# Reading mutations in a minibinder against type-4 uracil-DNA glycosylase

The target is type-4 uracil-DNA glycosylase, a repair enzyme that removes uracil from DNA. The site combines helices and loops, with exposed tyrosines, a small hydrophobic patch and several arginines.

Target sequence: MSKQELMDELVAELRVCRRCSLWTQARNVVSGEGNLDASVVLVGEAPGRQEDIMGRPFVGAAGKLLDELLTSIKLTRAQVYITNLVKHRPPGNRDPRPDEINACSRYLDRQIIIVKPRLIITLGRHASRYILSRGKIRISGITKTRGKIYNLRLFGIPVRVATTLHPAAALYNPNYRSLVEEDFHRIRTILSEPTQPERDETLTRERNP

The binder has 72 residues and three helices. Starting sequence: SEEDRLDRSSNREARRLLERVRRERLSFEEAPEILEKAAALIIDAEDEASRRLKRELYRRTYEYRRALRAEQ

Co-folded model of the target and the binder:
């Protein structure tokens, strides 16, 4: 099946999904959007109010900041794939609960398998913890983890994972905003580098020394 | 560490914003925005007190917004 057919099938399942209780108060499911052939996937935590209304990820104030951050690394929203860990808005924009994440994260796994990105950018504690756990990395929290780049294999796919704060935190705290901007600048450096030649493989950073 | 100090400082500011909403009798339009700002400052919520504070902020935001809709 084509990537588009696989994604259409996933979206059809999501539209009727009742695996957790989030659907009971959400207006729309928010599956994700963007380029199915993207090299970069961005993973947030959950839809907010505007996302729930519009059925699209990252369209509120945090989404506008994300667009600015993407522009700063020479990417457009159309060039990437954007999604969240859970696909329905939690009531009152609360953090998703562990049972909600456990029920919904299978769709994120399938999206990664369909898109096959080279880089995943995780936005916030929950997205970072989930994605890194699939690569057998445990984190103590996002404040101490942000800014690190991990070379992992997820679902048999070699992928880099870059962790940072959720843009919502950056809206209201200039110190958090500076950290997110720093993290995106580091990502830009990585994306601008050419693929390492085969003979430079011995210089690749190790994950388990 | 500096990250630990920043996290603690942000949690203190979040608590101050909640107390401000309680004391100043802010309008139904103003209070939810301040409470959402406060919740966004709590990025890790690693201890029970921080988790409880974040839950309280979300609960109050919901209550204010529900009350605003009923006022119409």
């Amino acid at each position: 099946m084509s990537k588009q057919e696989l994604m259409d099938e996933l979206v059809a399942e999501l539209r009727v999904c009742r695996r957790c209780s989030l659907w009971t108060q959400a207006r729309n499911v928010v599956s994700g959007e963007g380029n199915l052939d993207a090299s970069v996937v961005l993973v947030g935590e959950a839809p907010g109010r505007q996302e729930d209304i519009m059925g699209r990820p990252f369209v509120g104030a945090a989404g506008k900041l994300l667009d600015e951050l993407l522009t700063s690394i020479k990417l457009t929203r159309a060039q990437v794939y954007i999604t969240n860990l859970v696909k329905h808005r939690p009531p009152g924009n609360r953090d998703p609960r562990p049972d909600e994440i456990n029920a919904c994260s299978r769709y994120l796994d399938r999206q990664i398998i369909i898109v096959k990105p080279r880089l995943i950018i995780t936005l916030g504690r929950h997205a970072s913890r989930y994605i890194l756990s699939r690569g057998k990395i445990r984190i103590s929290g996002i404040t101490k983890t942000r800014g690190k780049i991990y070379n992992l294999r997820l679902f048999g796919i070699p992928v880099r994972v870059a962790t940072t704060l959720h843009p919502a935190a950056a809206l209201y705290n200039p110190n958090y905003r500076s950290l997110v901007e720093e993290d995106f600048h580091r990502i830009r450096t990585i994306l601008s580098e050419p693929t390492q030649p085969e003979r430079d493989e011995t210089l690749t950073r190790e994950r388990n020394p | 560490s500096e990250e630990d100090r920043l996290d603690r400082s942000s949690n203190r500011e979040a608590r101050r914003l909640l107390e401000r909403v309680r004391r100043e009798r802010l309008s139904f339009e103003e209070a939810p925005e301040i409470l959402e700002k406060a919740a966004a400052l709590i990025i890790d919520a690693e201890d029970e007190a921080s988790r409880r504070l974040k839950r309280e902020l979300y609960r109050r935001t919901y209550e204010y917004r529900r009350a605003l809709r009923a006022e119409q």

All structures and effects described here are computed, and none has been confirmed by experiment. Each variant adds one mutation to the incumbent, the best design so far, and is compared with it.

## 1. p.Glu36Asp

Binder Glu36, in helix 2, only grazes target Asn93. Shortening it to aspartate leaves predicted affinity essentially unchanged, and the starting design remains the incumbent. Asp36 keeps both the charge and the marginal contact, so there is probably little to gain or lose.

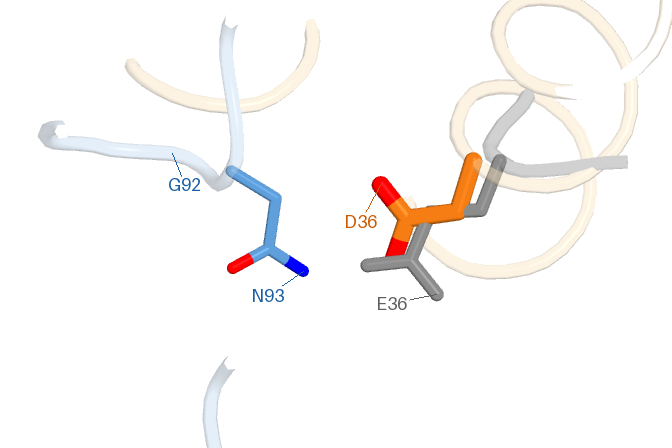
The site of p.Glu36Asp, with the old side chain in gray, the new one in orange, and target Gly92 and Asn93 in blue. Throughout, dashed lines are the polar contacts of just the one model drawn; the discussion ignores those that don't recur across predictions.

## 2. p.Tyr58Phe

In helix 3, binder Tyr58 lies against target Asn93 and Arg94 and hydrogen-bonds to Asp95. The phenylalanine variant is predicted to bind about as tightly and is not kept. Its ring contacts all three residues without the hydrogen bond, and binder Tyr62 gains contact with target Pro91. The hydroxyl appears dispensable.

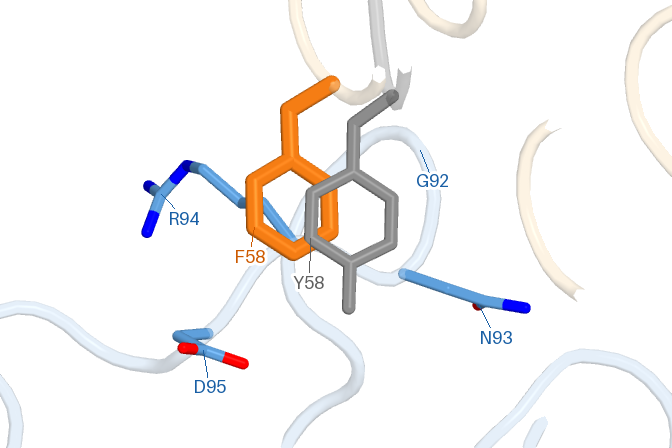
Mutation p.Tyr58Phe beside target Gly92, Asn93, Arg94 and Asp95.

## 3. p.Lys37Met

Binder Lys37, in helix 2, rests against target Tyr172. Methionine here is predicted to impair binding, so lysine stays. The variant cannot be placed reliably on the target, leaving its contacts unknown. Methionine is similarly long but neutral, which suggests that the charge matters.

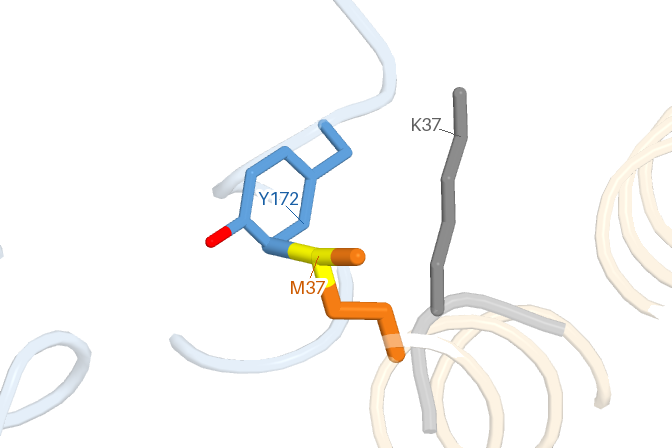
Mutation p.Lys37Met with target Tyr172.

## 4. p.Ala45Met

Ala45 sits in a binder loop, just within reach of target Arg125. With methionine, predicted affinity holds steady, and the incumbent stands. Met45 contacts target Asp95 and Arg125, while binder Glu46 meets target Ser140. These polar neighbours may offer a hydrophobic side chain little reward.

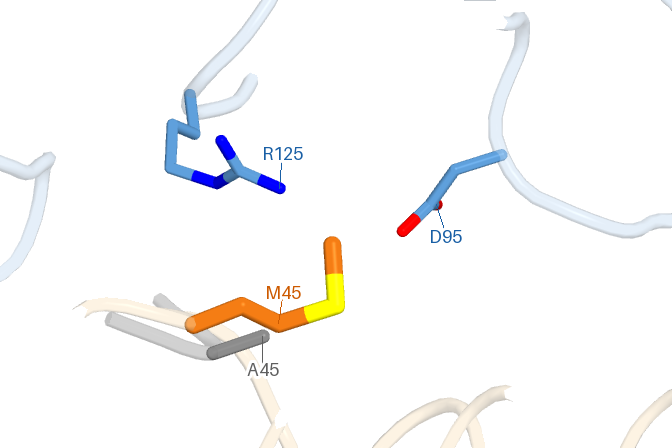
Target Asp95 and Arg125 around p.Ala45Met.

## 5. p.Leu6Arg

In helix 1, binder Leu6 leans on target Asn175 and Tyr176. The arginine variant is predicted to bind more weakly and is dropped. No dependable arrangement of the complex emerges, but a charged group is plausibly a poor substitute for compact, nonpolar packing.

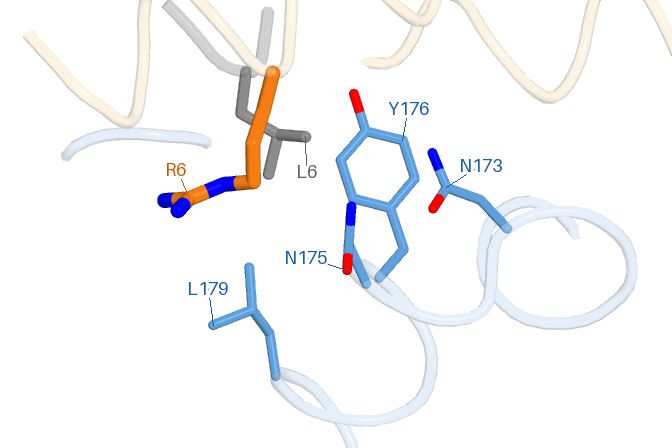
Mutation p.Leu6Arg with target Asn173, Asn175, Tyr176 and Leu179.

## 6. p.Asp44Ser

Binder loop residue Asp44 sits against target Gly141 and Ile142, hydrogen-bonding to the backbone of Ile142 and Thr143 and to the Thr143 side chain. Predicted affinity falls with serine, so aspartate is retained. The variant's position on the target is uncertain. A carboxylate can accept several hydrogen bonds at once, a network that a short hydroxyl side chain probably cannot reproduce.

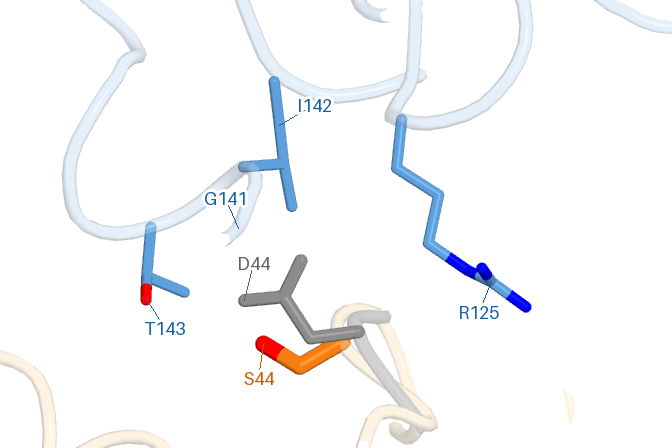
Mutation p.Asp44Ser beside target Arg125, Gly141, Ile142 and Thr143.

## 7. p.Arg65Glu

Binder Arg65, in helix 3, lies near target Arg49, which is also positive. Glutamate is predicted to improve binding, and this variant becomes the incumbent.

Glu65 forms a salt bridge with target Arg89, so the likely gain is an exchange of repulsion for attraction. Elsewhere, binder Asp7 replaces Ser10 as the hydrogen-bond partner of target Tyr176. Binder Tyr62 meets target Pro91, and binder Lys54 loses its packing against target Asp95.

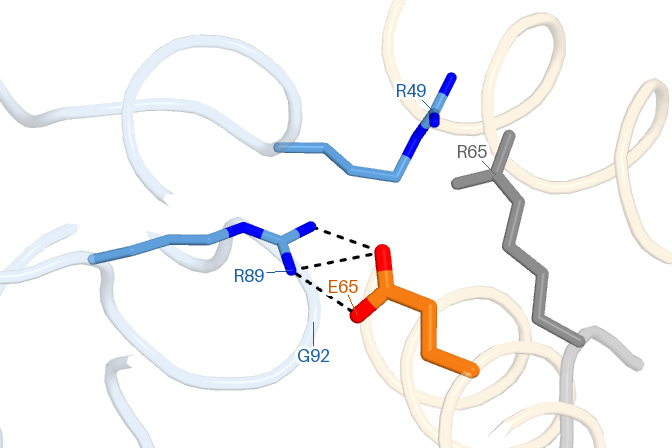
Target Arg49, Arg89 and Gly92 around p.Arg65Glu.

## 8. p.Pro32Ile

Binder Pro32, in helix 2, makes no consistent contact with the target. With isoleucine, predicted affinity rises sharply, and the mutation joins p.Arg65Glu in the incumbent.

Ile32 merely brushes target Arg49, and binder Arg69 now approaches the like-charged target Arg89. These contacts do not explain so large a gain. Isoleucine may instead improve the shape or packing of helix 2.

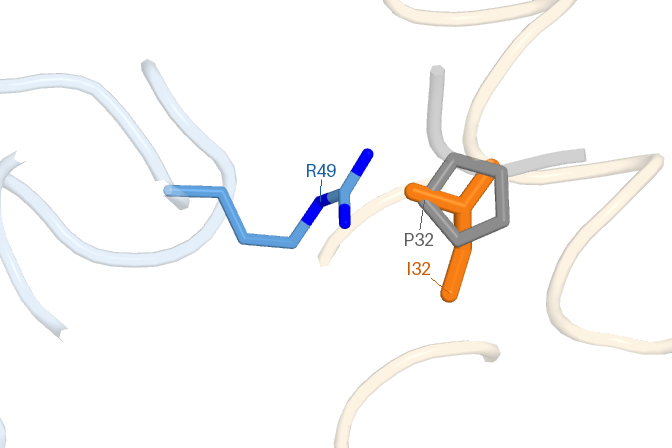
Mutation p.Pro32Ile with target Arg49.

## 9. p.Lys37Trp

Binder Lys37 still lies against target Tyr172. The tryptophan variant is predicted to bind more weakly and is set aside.

Trp37 keeps that contact, but binder Ala40 and Leu41 both lose theirs with the same tyrosine. Binder Ser10 gains a hydrogen bond to target Tyr176, and binder Glu36 meets target Asn93, apparently without compensating. The bulky ring may crowd out its neighbours, and, like methionine, it lacks a positive charge.

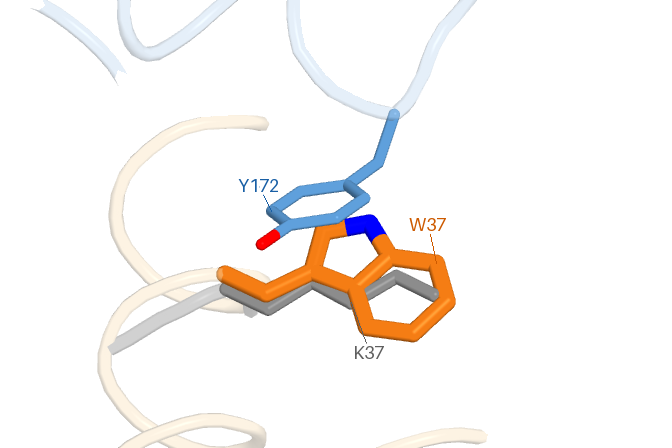
Mutation p.Lys37Trp beside target Tyr172.

## 10. p.Lys37Arg

The same binder lysine, next to target Tyr172, now becomes arginine. Predicted affinity is about level, so the incumbent keeps lysine. Arg37 preserves the tyrosine contact, and binder Arg69 is no longer close to target Arg89. Together, the substitutions at this position suggest a preference for a flexible, positive side chain, a type that can interact favorably with aromatic rings.

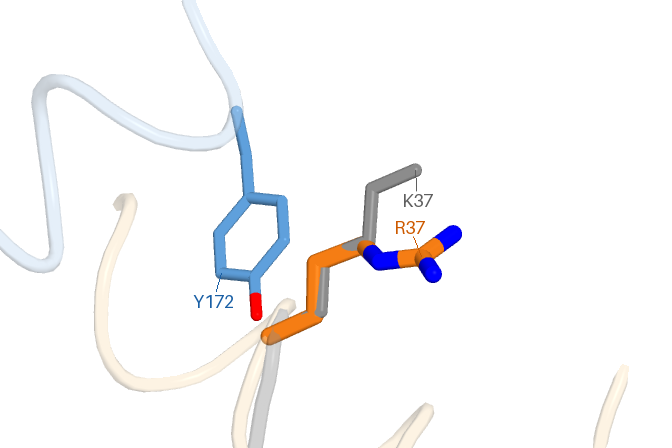
Target Tyr172 next to p.Lys37Arg.

## 11. p.Ile32Gln

Binder Ile32 has only a glancing contact with target Arg49. Predicted affinity falls steeply with glutamine, and isoleucine stays. The complex is too uncertain for its contacts to supply a reason. Since glutamine suits helices well, removing proline seems insufficient to explain the earlier gain; isoleucine's hydrophobicity or branched shape probably matters.

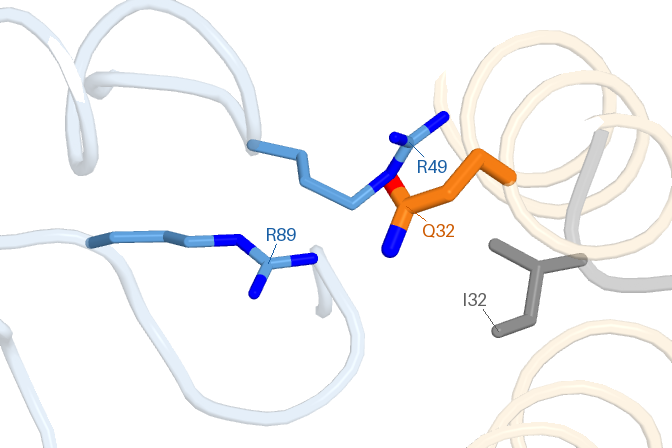
The p.Ile32Gln variant laid onto the earlier design's pose, with target Arg49 and Arg89.

## 12. p.Tyr58Val

In the incumbent, binder Tyr58 spans target Asn93, Arg94 and Asp95, hydrogen-bonding to the last. Valine is predicted to impair binding and is not carried forward. Val58 reaches only target Gly92 and Arg94, and binder Ala40 loses contact with target Tyr172. Given that phenylalanine is tolerated, the broad aromatic ring is probably what this target loop needs.

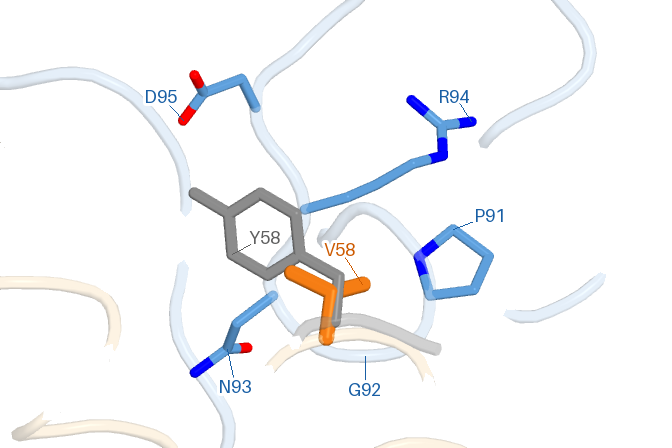
Mutation p.Tyr58Val with the target loop from Pro91 to Asp95.

## 13. p.Leu6Ile

At this stage, binder Leu6 contacts only target Asn175. The isoleucine variant is predicted to bind more tightly and takes over as incumbent.

Ile6 touches both Asn175 and Tyr176 of the target. Binder Glu3 trades contact with target Thr143 for a salt bridge to Arg146, and binder Asp44 gains one to target Arg125. Unlike arginine, isoleucine keeps the position nonpolar, and branching nearer the backbone may seat helix 1 more snugly.

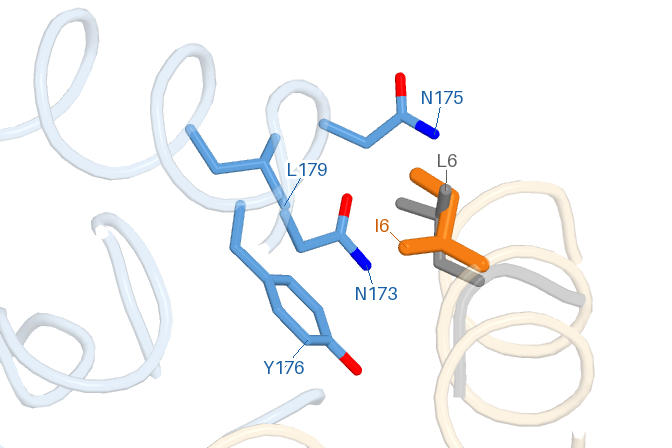
Target Asn173, Asn175, Tyr176 and Leu179 around p.Leu6Ile.

## 14. p.Thr61His

Binder Thr61, in helix 3, rests on target Gly92. Histidine makes no appreciable difference to predicted affinity, and threonine remains. His61 contacts target Gly92 and Asn93 and hydrogen-bonds to the Gly92 backbone, but binder Glu36 loses a salt bridge with target Arg89. The gains and the loss may cancel.

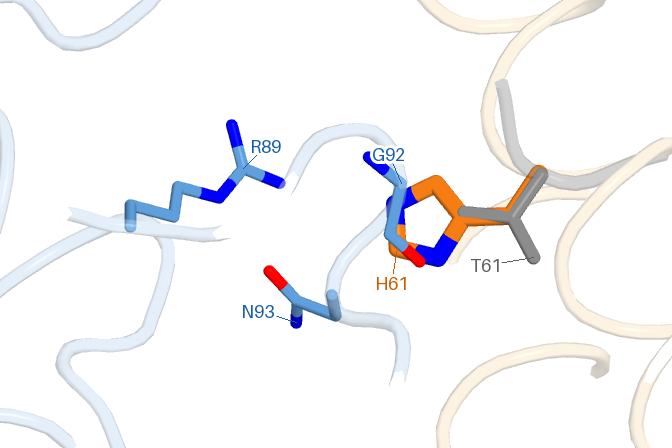
Mutation p.Thr61His beside target Arg89, Gly92 and Asn93.

## 15. p.Ile43Val

Binder loop residue Ile43 nestles among target Ile142, Leu165 and Tyr176. With valine, predicted affinity falls, so the incumbent is unchanged. Val43 retains the Ile142 and Tyr176 contacts but no longer reaches Leu165, and binder Asp44 loses its salt bridge with target Arg125. The smaller side chain probably underfills this hydrophobic patch.

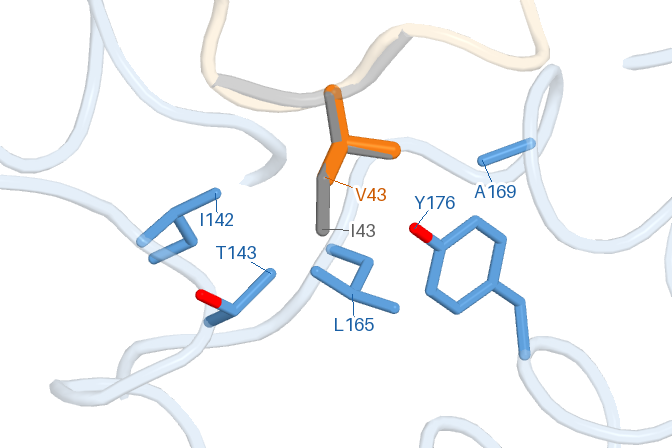
Mutation p.Ile43Val with target Ile142, Thr143, Leu165, Ala169 and Tyr176.

## The resulting design

The best design carries p.Leu6Ile, p.Pro32Ile and p.Arg65Glu. It is predicted to bind far more tightly than the start, and its interface is modelled with confidence.

Final sequence: SEEDRIDRSSNREARRLLERVRRERLSFEEAIEILEKAAALIIDAEDEASRRLKRELYRRTYEYERALRAEQ

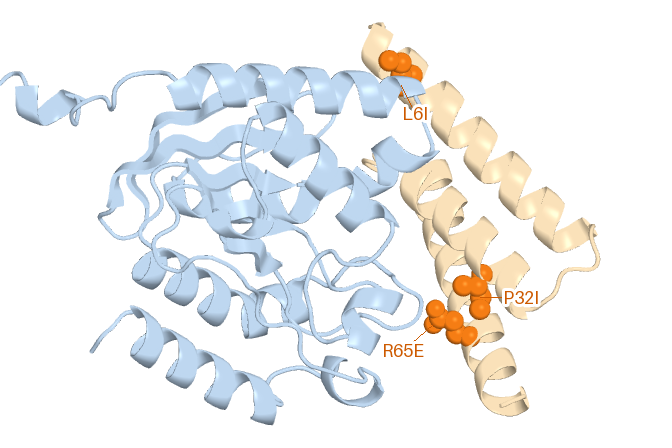
The whole final complex, with the target in pale blue, the binder in pale orange, and side chains that differ from the start as orange spheres.

## What this target wants from a binder

The predictions favor closely fitted nonpolar side chains around target Tyr176: isoleucine at binder position 6, and another at 43 to reach target Leu165. They also strongly favor isoleucine over proline or glutamine at binder position 32, although direct contacts do not explain why.

Acidic binder residues suit the target's loops and arginines. Asp44 hydrogen-bonds to target Ile142 and Thr143 and pairs with Arg125, while binder Glu65 pairs with target Arg89. Beside target Tyr172, the preference is for lysine or arginine at binder position 37, with room left for Ala40 and Leu41. Binder position 58 does best with an aromatic ring across target Asn93 to Asp95.

The predictions disfavor arginine at binder position 6 or 65, methionine or tryptophan at 37, and the smaller side chains tried at 43, 44 and 58. Extra contacts alone, as at 45 and 61, need not raise predicted affinity.